The target was a bacterial rhodanese-related sulfurtransferase.

Target sequence: MQTIDRESLRLKMRSADDLTVVEVLPKKSYDKFHIPGAINVPVGSDDFAERIQAAANKDDEVVVYCQNTECDASPRAAEKMEKLGFTKVFDYEAGKDDWRDAGLPVEPH

Starting nanobody, numbered sequentially along the chain: QLQLVESGGGLVQAGGSMRLSCAASRNIRFMNVGWHRQAPGKQRELVAKIIDGEIEYADSVKGRFTISRDNTKNTVYLQMNSLKVEDTAVYYCAAFNDRMMRRYWGQGTQVTVSS

Predicted complex (target, then binder):
Amino acid sequence: MQTIDRESLRLKMRSADDLTVVEVLPKKSYDKFHIPGAINVPVGSDDFAERIQAAANKDDEVVVYCQNTECDASPRAAEKMEKLGFTKVFDYEAGKDDWRDAGLPVEPH
Amino acid sequence: QLQLVESGGGLVQAGGSMRLSCAASRNIRFMNVGWHRQAPGKQRELVAKIIDGEIEYADSVKGRFTISRDNTKNTVYLQMNSLKVEDTAVYYCAAFNDRMMRRYWGQGTQVTVSS
Repeated sequence: MQTIDRESLRLKMRSADDLTVVEVLPKKSYDKFHIPGAINVPVGSDDFAERIQAAANKDDEVVVYCQNTECDASPRAAEKMEKLGFTKVFDYEAGKDDWRDAGLPVEPH
Repeated sequence: QLQLVESGGGLVQAGGSMRLSCAASRNIRFMNVGWHRQAPGKQRELVAKIIDGEIEYADSVKGRFTISRDNTKNTVYLQMNSLKVEDTAVYYCAAFNDRMMRRYWGQGTQVTVSS
């Protein structure tokens, strides 16, 4: 499992062929704000494996993120995804707090 | 909101040619653009893209397909030559807005290549 920083994520979003960005926090947190275009697949849900495999090919680049550096949901999600056979999983460890604090756009507006 | 509308799809014989158009509802001059396709029972895959003026093609279409854009008409094109049955798919236009950090997709246009 690899990590990426904010600038690398921005570049992937600009250039990626089939990038999937996934917030792995509960729906309530996703609904407050999330990185534009991110889908929500909570790592704590019983159907995480089913939902993540429906959302992306195992050879696609997938970025997972959670709240901030204090949050362990995204490294846990990345580990589960690697065990499922995903080969290009990236953990945005700084999370959506870092994204927002940098002044980047979020959804909903 | 940016809307992308594909047109030009339809039925064509193998070996034939077809040109797809993607009309954007707003100025897309500085956006990255591309074409993707989804064949029945398969995942959507890249066909061609323009990123900062640089063009990239999927290996399966190199030499046969050409992506282009006309920024004065806010339109993206895909010229498809030497079509094969394997090119049968729904073709989707995509654009990425750097300012919003958001990718937009069209509704798709069906291309069917018959032998």

All structures and binding effects described here were computed, and none is an experimental finding.

Binding with I51L, E56Y and R102L was predicted to worsen greatly. In the binder's CDR2, Ile51 had rested against target Ser15, and Glu56 had sat near the like charge of target Asp17. In CDR3, Arg102 had formed a salt bridge with target Glu107, which leucine cannot do. That loss may have outweighed any relief of repulsion, but the variant could not be placed reliably on the target. The starting design remained the incumbent.

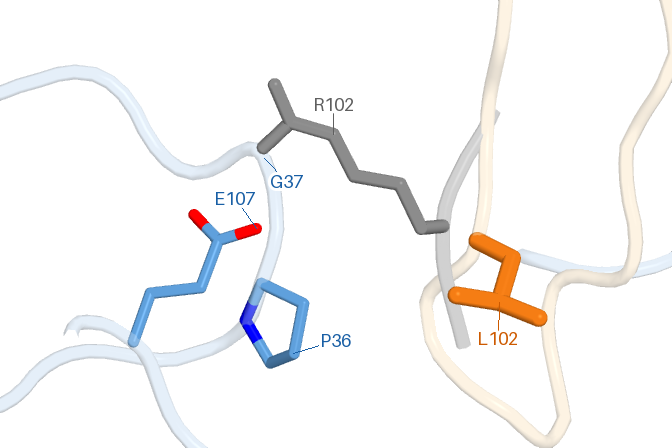
R102L laid onto the earlier design's pose near target Pro36, Gly37 and Glu107, with the old side chain gray, the new one orange and target residues blue. Here and below, any dashes link polar atoms that lie close in one sampled model; only those that persist from model to model count as bonds in the text.

According to the structural model, the CDR3 changes N97D and M100T increased binding, and both were carried forward. Position 97 made no lasting contact in either form. Met100 had grazed target Pro36, Pro105 and His109, and threonine grazed only the prolines. Elsewhere, binder Met101 gained packing against target Pro36, binder Gln43 moved its hydrogen bond from target Asn57 to Asp59, and binder Lys49 lost its salt bridge to target Asp17. The benefit may have come indirectly, from how the loop settled.

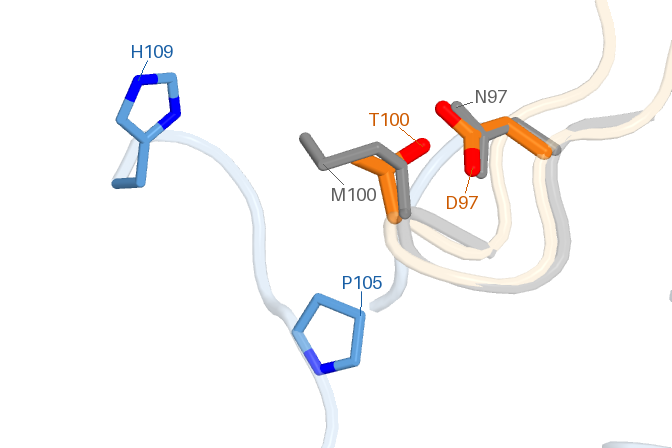
M100T and N97D, with target Pro105 and His109.

With the incumbent as the baseline, F96R and T100V sharply lowered predicted affinity and were dropped. Phe96 in CDR3 had packed against target Met13 and Arg14, whereas Thr100 was peripheral. No dependable complex emerged. Arginine at 96 would put a positive charge beside target Arg14 in place of a nonpolar ring, making it the likelier cause.

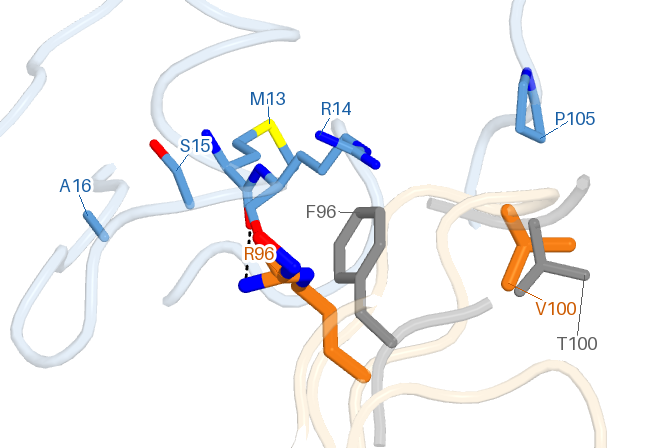
F96R and T100V, with target Met13, Arg14, Ser15, Ala16 and Pro105.

The sequence containing E54K and R99D was predicted to bind more tightly and became the incumbent. Position 54 in CDR2 had no stable contact before or after, and position 99 in CDR3 only brushed target Pro105. Binder Lys49 regained its salt bridge to target Asp17, but the changed residues' own contacts did not explain the gain.

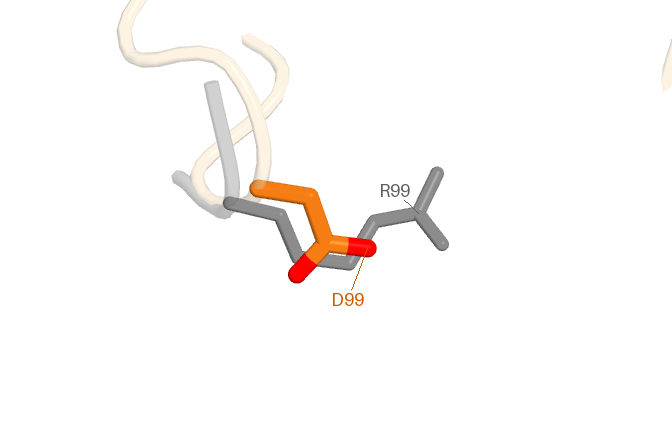
R99D, with no target residue close enough to be drawn.

The next step, K49D with R103K, greatly weakened modelled affinity. Lys49 in CDR2 had paired with target Asp17; aspartate made no sustained contact and would be expected to repel that residue. In CDR3, Lys103 kept the arginine's hydrogen bond to the backbone of target Met13 and added one to that of Asp17. Binder His36 gained packing on target Ala16, while binder Gln43 and Ile51 lost theirs on target Asn57 and Ser15. The charge reversal seemed the more probable problem, and neither change was kept.

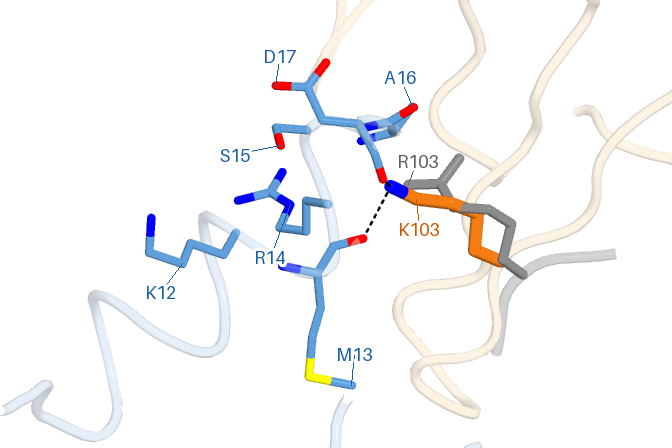
R103K, with the target stretch from Lys12 to Asp17.

Introducing F96Y and R103G lowered predicted binding severely. Tyrosine added a polar hydroxyl to the ring that had lain against target Met13 and Arg14. Glycine removed the side chain of a residue that had hydrogen-bonded to the target's Met13 backbone, and may also have loosened CDR3. Without a credible bound structure, the effects could not be separated.

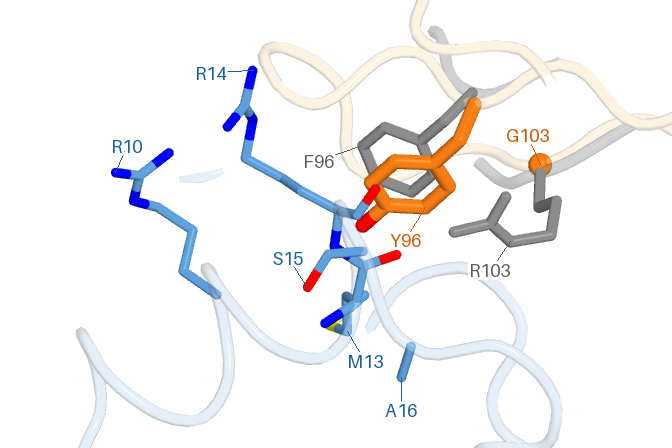
R103G and F96Y laid onto the earlier design's pose, with target Arg10 and Met13 to Ala16.

Binding with D52L and F96I was also computed to be far worse. Both original residues had engaged target Arg14, Asp52 from CDR2 through a salt bridge and Phe96 through packing. Leucine cannot pair with a charge, and isoleucine lacks a broad, flat face. The variant's placement was uncertain, but it plausibly weakened two holds on the same arginine.

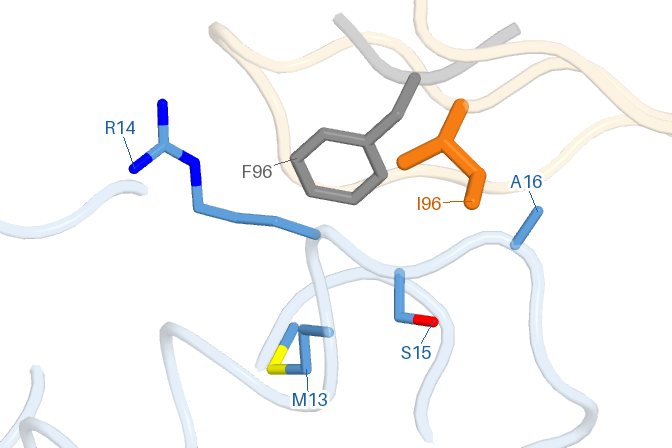
F96I, with target Met13, Arg14, Ser15 and Ala16.

In the structural model, N32D and D98K decreased binding by a wide margin. Asn32 in CDR1 had only skimmed target Arg14, and aspartate formed a salt bridge to it. In CDR3, however, Lys98 kept the packing on Arg14 while replacing Asp98's salt bridge with a like charge. Binder Arg44 and Lys49 lost their bridges to target Asp18 and Asp17, and binder Gln43 its packing on target Asn57. The new acid at 32 apparently could not offset the reversal at 98.

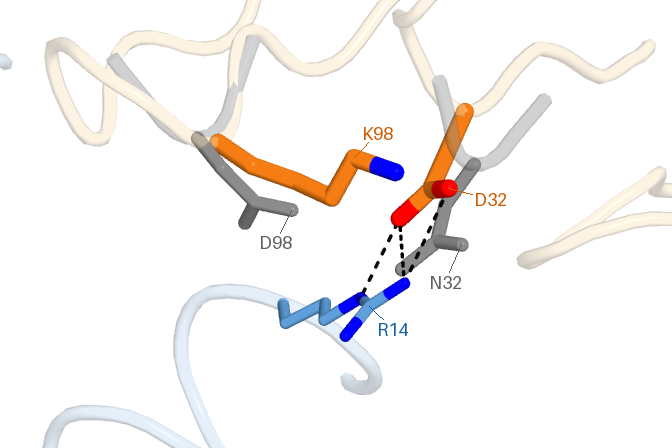
D98K and N32D, with target Arg14.

Relative to the incumbent, N32Y, M101D and R102N lowered predicted affinity steeply. Met101 in CDR3 had nestled among target Arg10, Met13, Pro36, Trp99 and Pro105, a largely nonpolar pocket where a short, charged aspartate would probably be costly to bury. Asn102 gave up the charge that had paired with target Glu107, and Tyr32 added bulk near target Arg14. No trustworthy pose was available to apportion the damage.

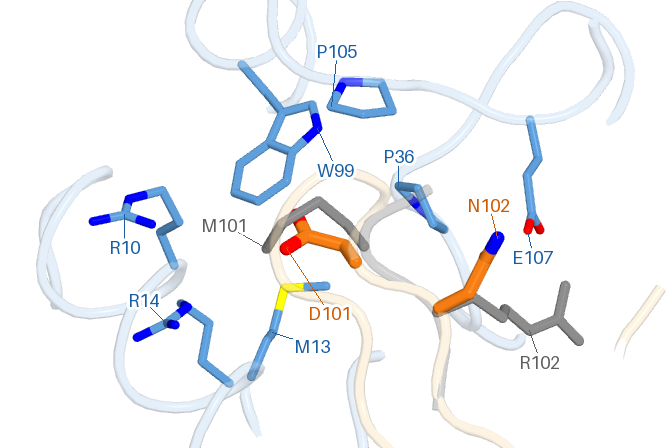
M101D and R102N laid onto the earlier design's pose, with target Arg10, Met13, Pro36, Trp99, Pro105 and Glu107.

The sequence containing F96W and R102K bound more loosely in the prediction. Trp96 still lay against target Met13 and Arg14, and Lys102 still bridged to target Glu107, though without the arginine's packing on target Gly37. Binder Met101 lost contact with target Met13, and binder Arg44 its bridge to target Asp18. Keeping a ring and a positive charge seemed to preserve the binding mode, but with a poorer fit.

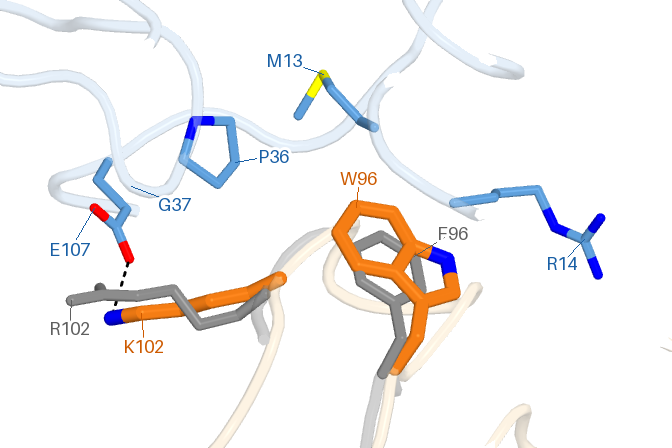
R102K and F96W, with target Met13, Arg14, Pro36, Gly37 and Glu107.

Pairing N32D with F96I weakened computed affinity drastically. Aspartate at 32 had reached target Arg14 in an earlier step, but here the model found no convincing arrangement. This second setback with Ile96 suggested that target Met13 and Arg14 favored the phenyl ring, although neither step tested that change alone.

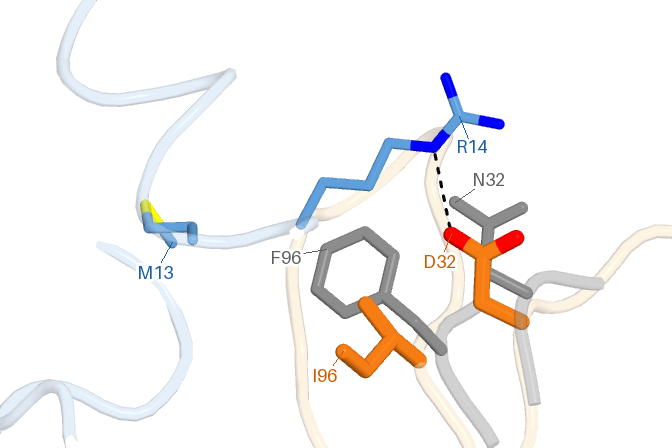
F96I and N32D, with target Met13 and Arg14.

Introducing D98Q and R102N was predicted to lower binding greatly. Neutral amides replaced the CDR3 partners of target Arg14 and Glu107, and the complex could not be modelled with confidence. Amides can hydrogen-bond but cannot form salt bridges, so polarity alone was probably insufficient at one or both sites.

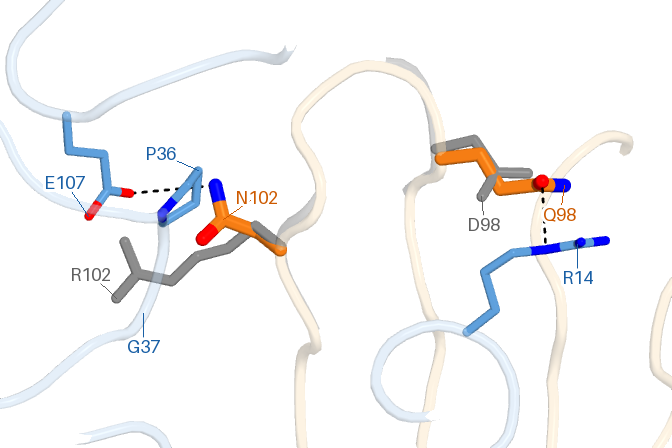
R102N and D98Q, with target Arg14, Pro36, Gly37 and Glu107.

Predicted binding with T100M, M101I and R102G worsened sharply. Methionine at the peripheral position 100 merely restored the starting residue. Branched isoleucine may have fitted the pocket around target Met13 and Trp99 less well than flexible Met101, and glycine left no side chain to reach target Gly37 or Glu107. These remained inferences, since the bound geometry was unresolved.

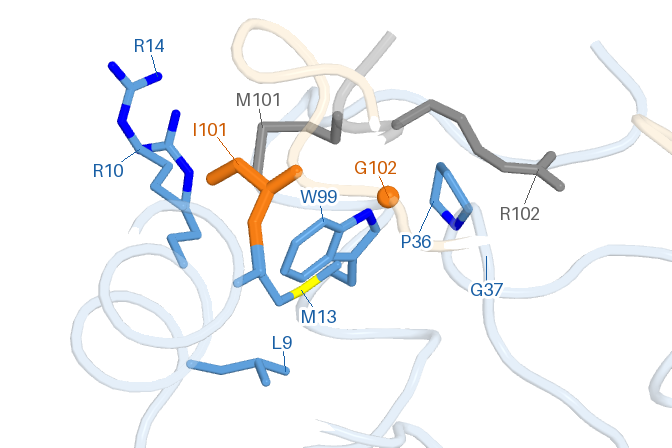
M101I and R102G, with target Leu9, Arg10, Met13, Arg14, Pro36, Gly37 and Trp99.

According to the model, D99S, M101Y and R103Y decreased binding. Ser99 stayed at the edge of target Pro105. Tyr101 kept the methionine's packing partners, added target Arg14 and Leu104, and hydrogen-bonded to target Arg10. Tyr103 exchanged the bond to the target's Met13 backbone for packing and backbone bonds along Arg14, Ser15 and Ala16. Binder Arg102 lost its packing on target Glu107, but otherwise the richer contacts did not account for the decline.

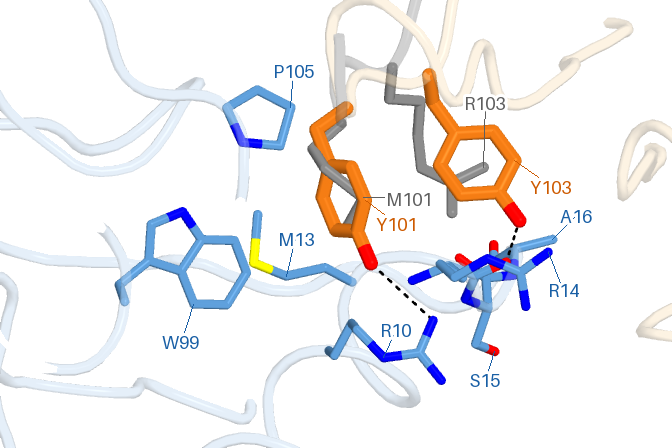
M101Y and R103Y, with target Arg10, Met13 to Ala16, Trp99 and Pro105.

Against the same incumbent, D52S and D99S lowered predicted affinity. Ser52 still reached target Arg14, but through a hydrogen bond instead of a salt bridge. Position 99 kept its faint contact with target Pro105, so the lost charge at 52 was the more plausible explanation.

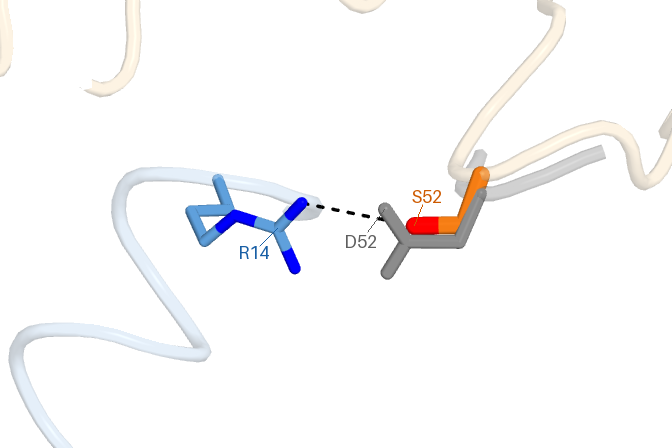
D52S, with target Arg14.

The sequence containing N32P, D99R and T100V was modelled as binding more tightly, and all three changes entered the incumbent. Pro32 packed against target Arg14, which asparagine had hardly reached. Arg99, a return to the starting residue, stayed marginal to target Pro105, as did Val100 to target Pro36 and Pro105. Proline's compact ring may have suited the arginine's aliphatic stem or steadied CDR1, though its contribution was not isolated.

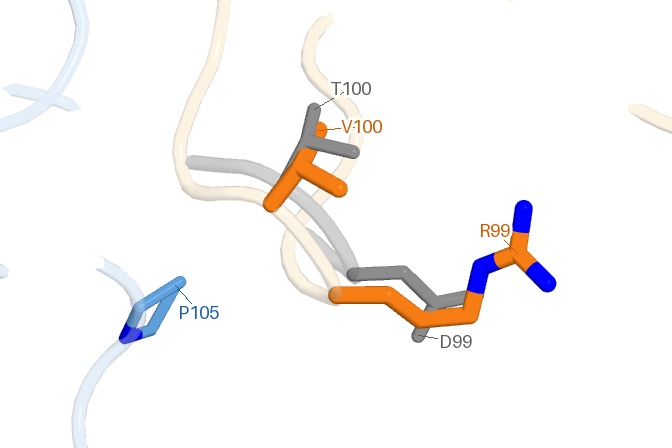
T100V and D99R, with target Pro105.

A step combining I51A and R102K weakened predicted affinity relative to this new incumbent. Alanine lost Ile51's contact with target Ser15, presumably because it was too short. Lys102 again kept the bridge to target Glu107 but not the packing on target Gly37. Binder Met101 lost contact with target Pro36, and a new hydrogen bond from binder Arg103 to the target's Ala16 backbone apparently did not compensate.

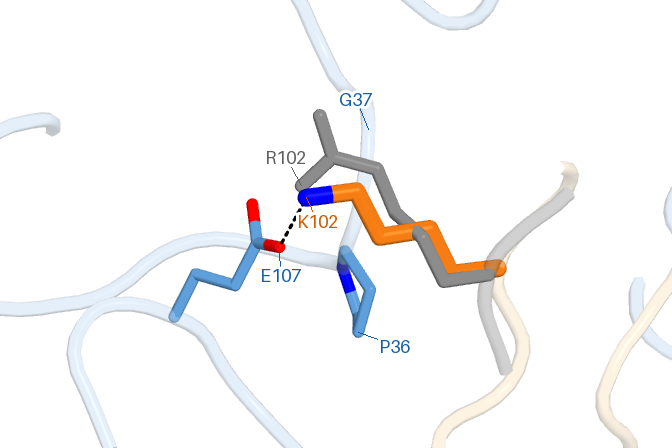
R102K, with target Pro36, Gly37 and Glu107.

Introducing K49L, I51Q and D98I lowered computed binding severely, and the incumbent stood. Nonpolar residues at 49 and 98 could not maintain the salt bridges to target Asp17 and Arg14, while glutamine replaced the side chain that had rested on target Ser15. The missing charge pairs were a likely cause, though no reliable structure confirmed it.

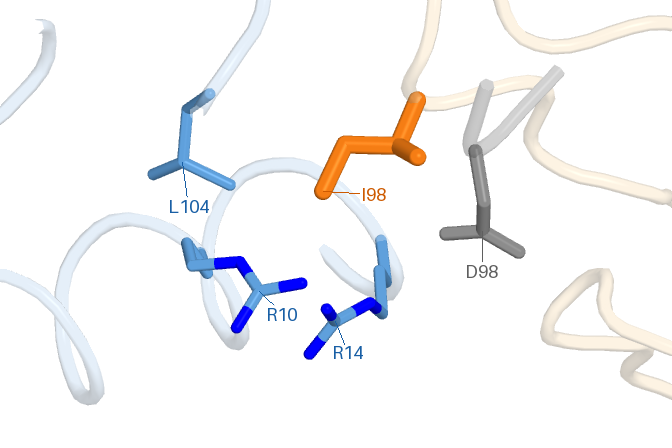
D98I, with target Arg10, Arg14 and Leu104.

The best design of the series carried N32P, E54K, N97D and M100V relative to the start. It ranked far above the starting sequence in predicted binding, and its interface was modelled with moderate confidence.

Final sequence: QLQLVESGGGLVQAGGSMRLSCAASRNIRFMPVGWHRQAPGKQRELVAKIIDGKIEYADSVKGRFTISRDNTKNTVYLQMNSLKVEDTAVYYCAAFDDRVMRRYWGQGTQVTVSS

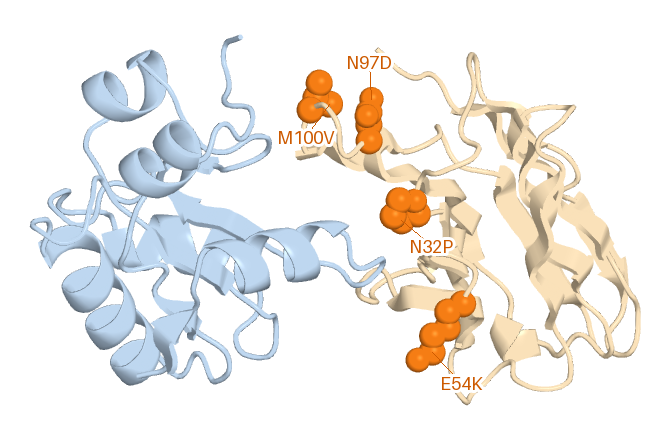
The whole final complex, with the target pale blue, the binder pale orange and the side chains that differ from the start as orange spheres.

The predictions favored a binder that surrounded target Arg14, with acids at binder positions 52 and 98, phenylalanine at 96 and, in the best design, proline at 32. They favored flexible, nonpolar Met101 in the pocket formed by target Arg10, Met13, Pro36, Trp99 and Pro105. Around that core, binder Lys49 paired with target Asp17, Ile51 covered target Ser15, and Arg103 bonded to the target backbone at Met13 and Arg14. At 102, arginine both paired with target Glu107 and lay against target Gly37, whereas lysine missed Gly37. Binder positions 54, 97, 99 and 100 made little contact and appeared the most open to variation.

Because every step combined changes, these preferences were inferred from patterns across variants. The predictions argued against neutralizing or reversing the paired charges, placing a positive residue at 96 or 98 beside target Arg14, or putting an acid in the Met101 pocket. They also gave no support to larger aromatics at 96, 101 or 103, even where these added contacts.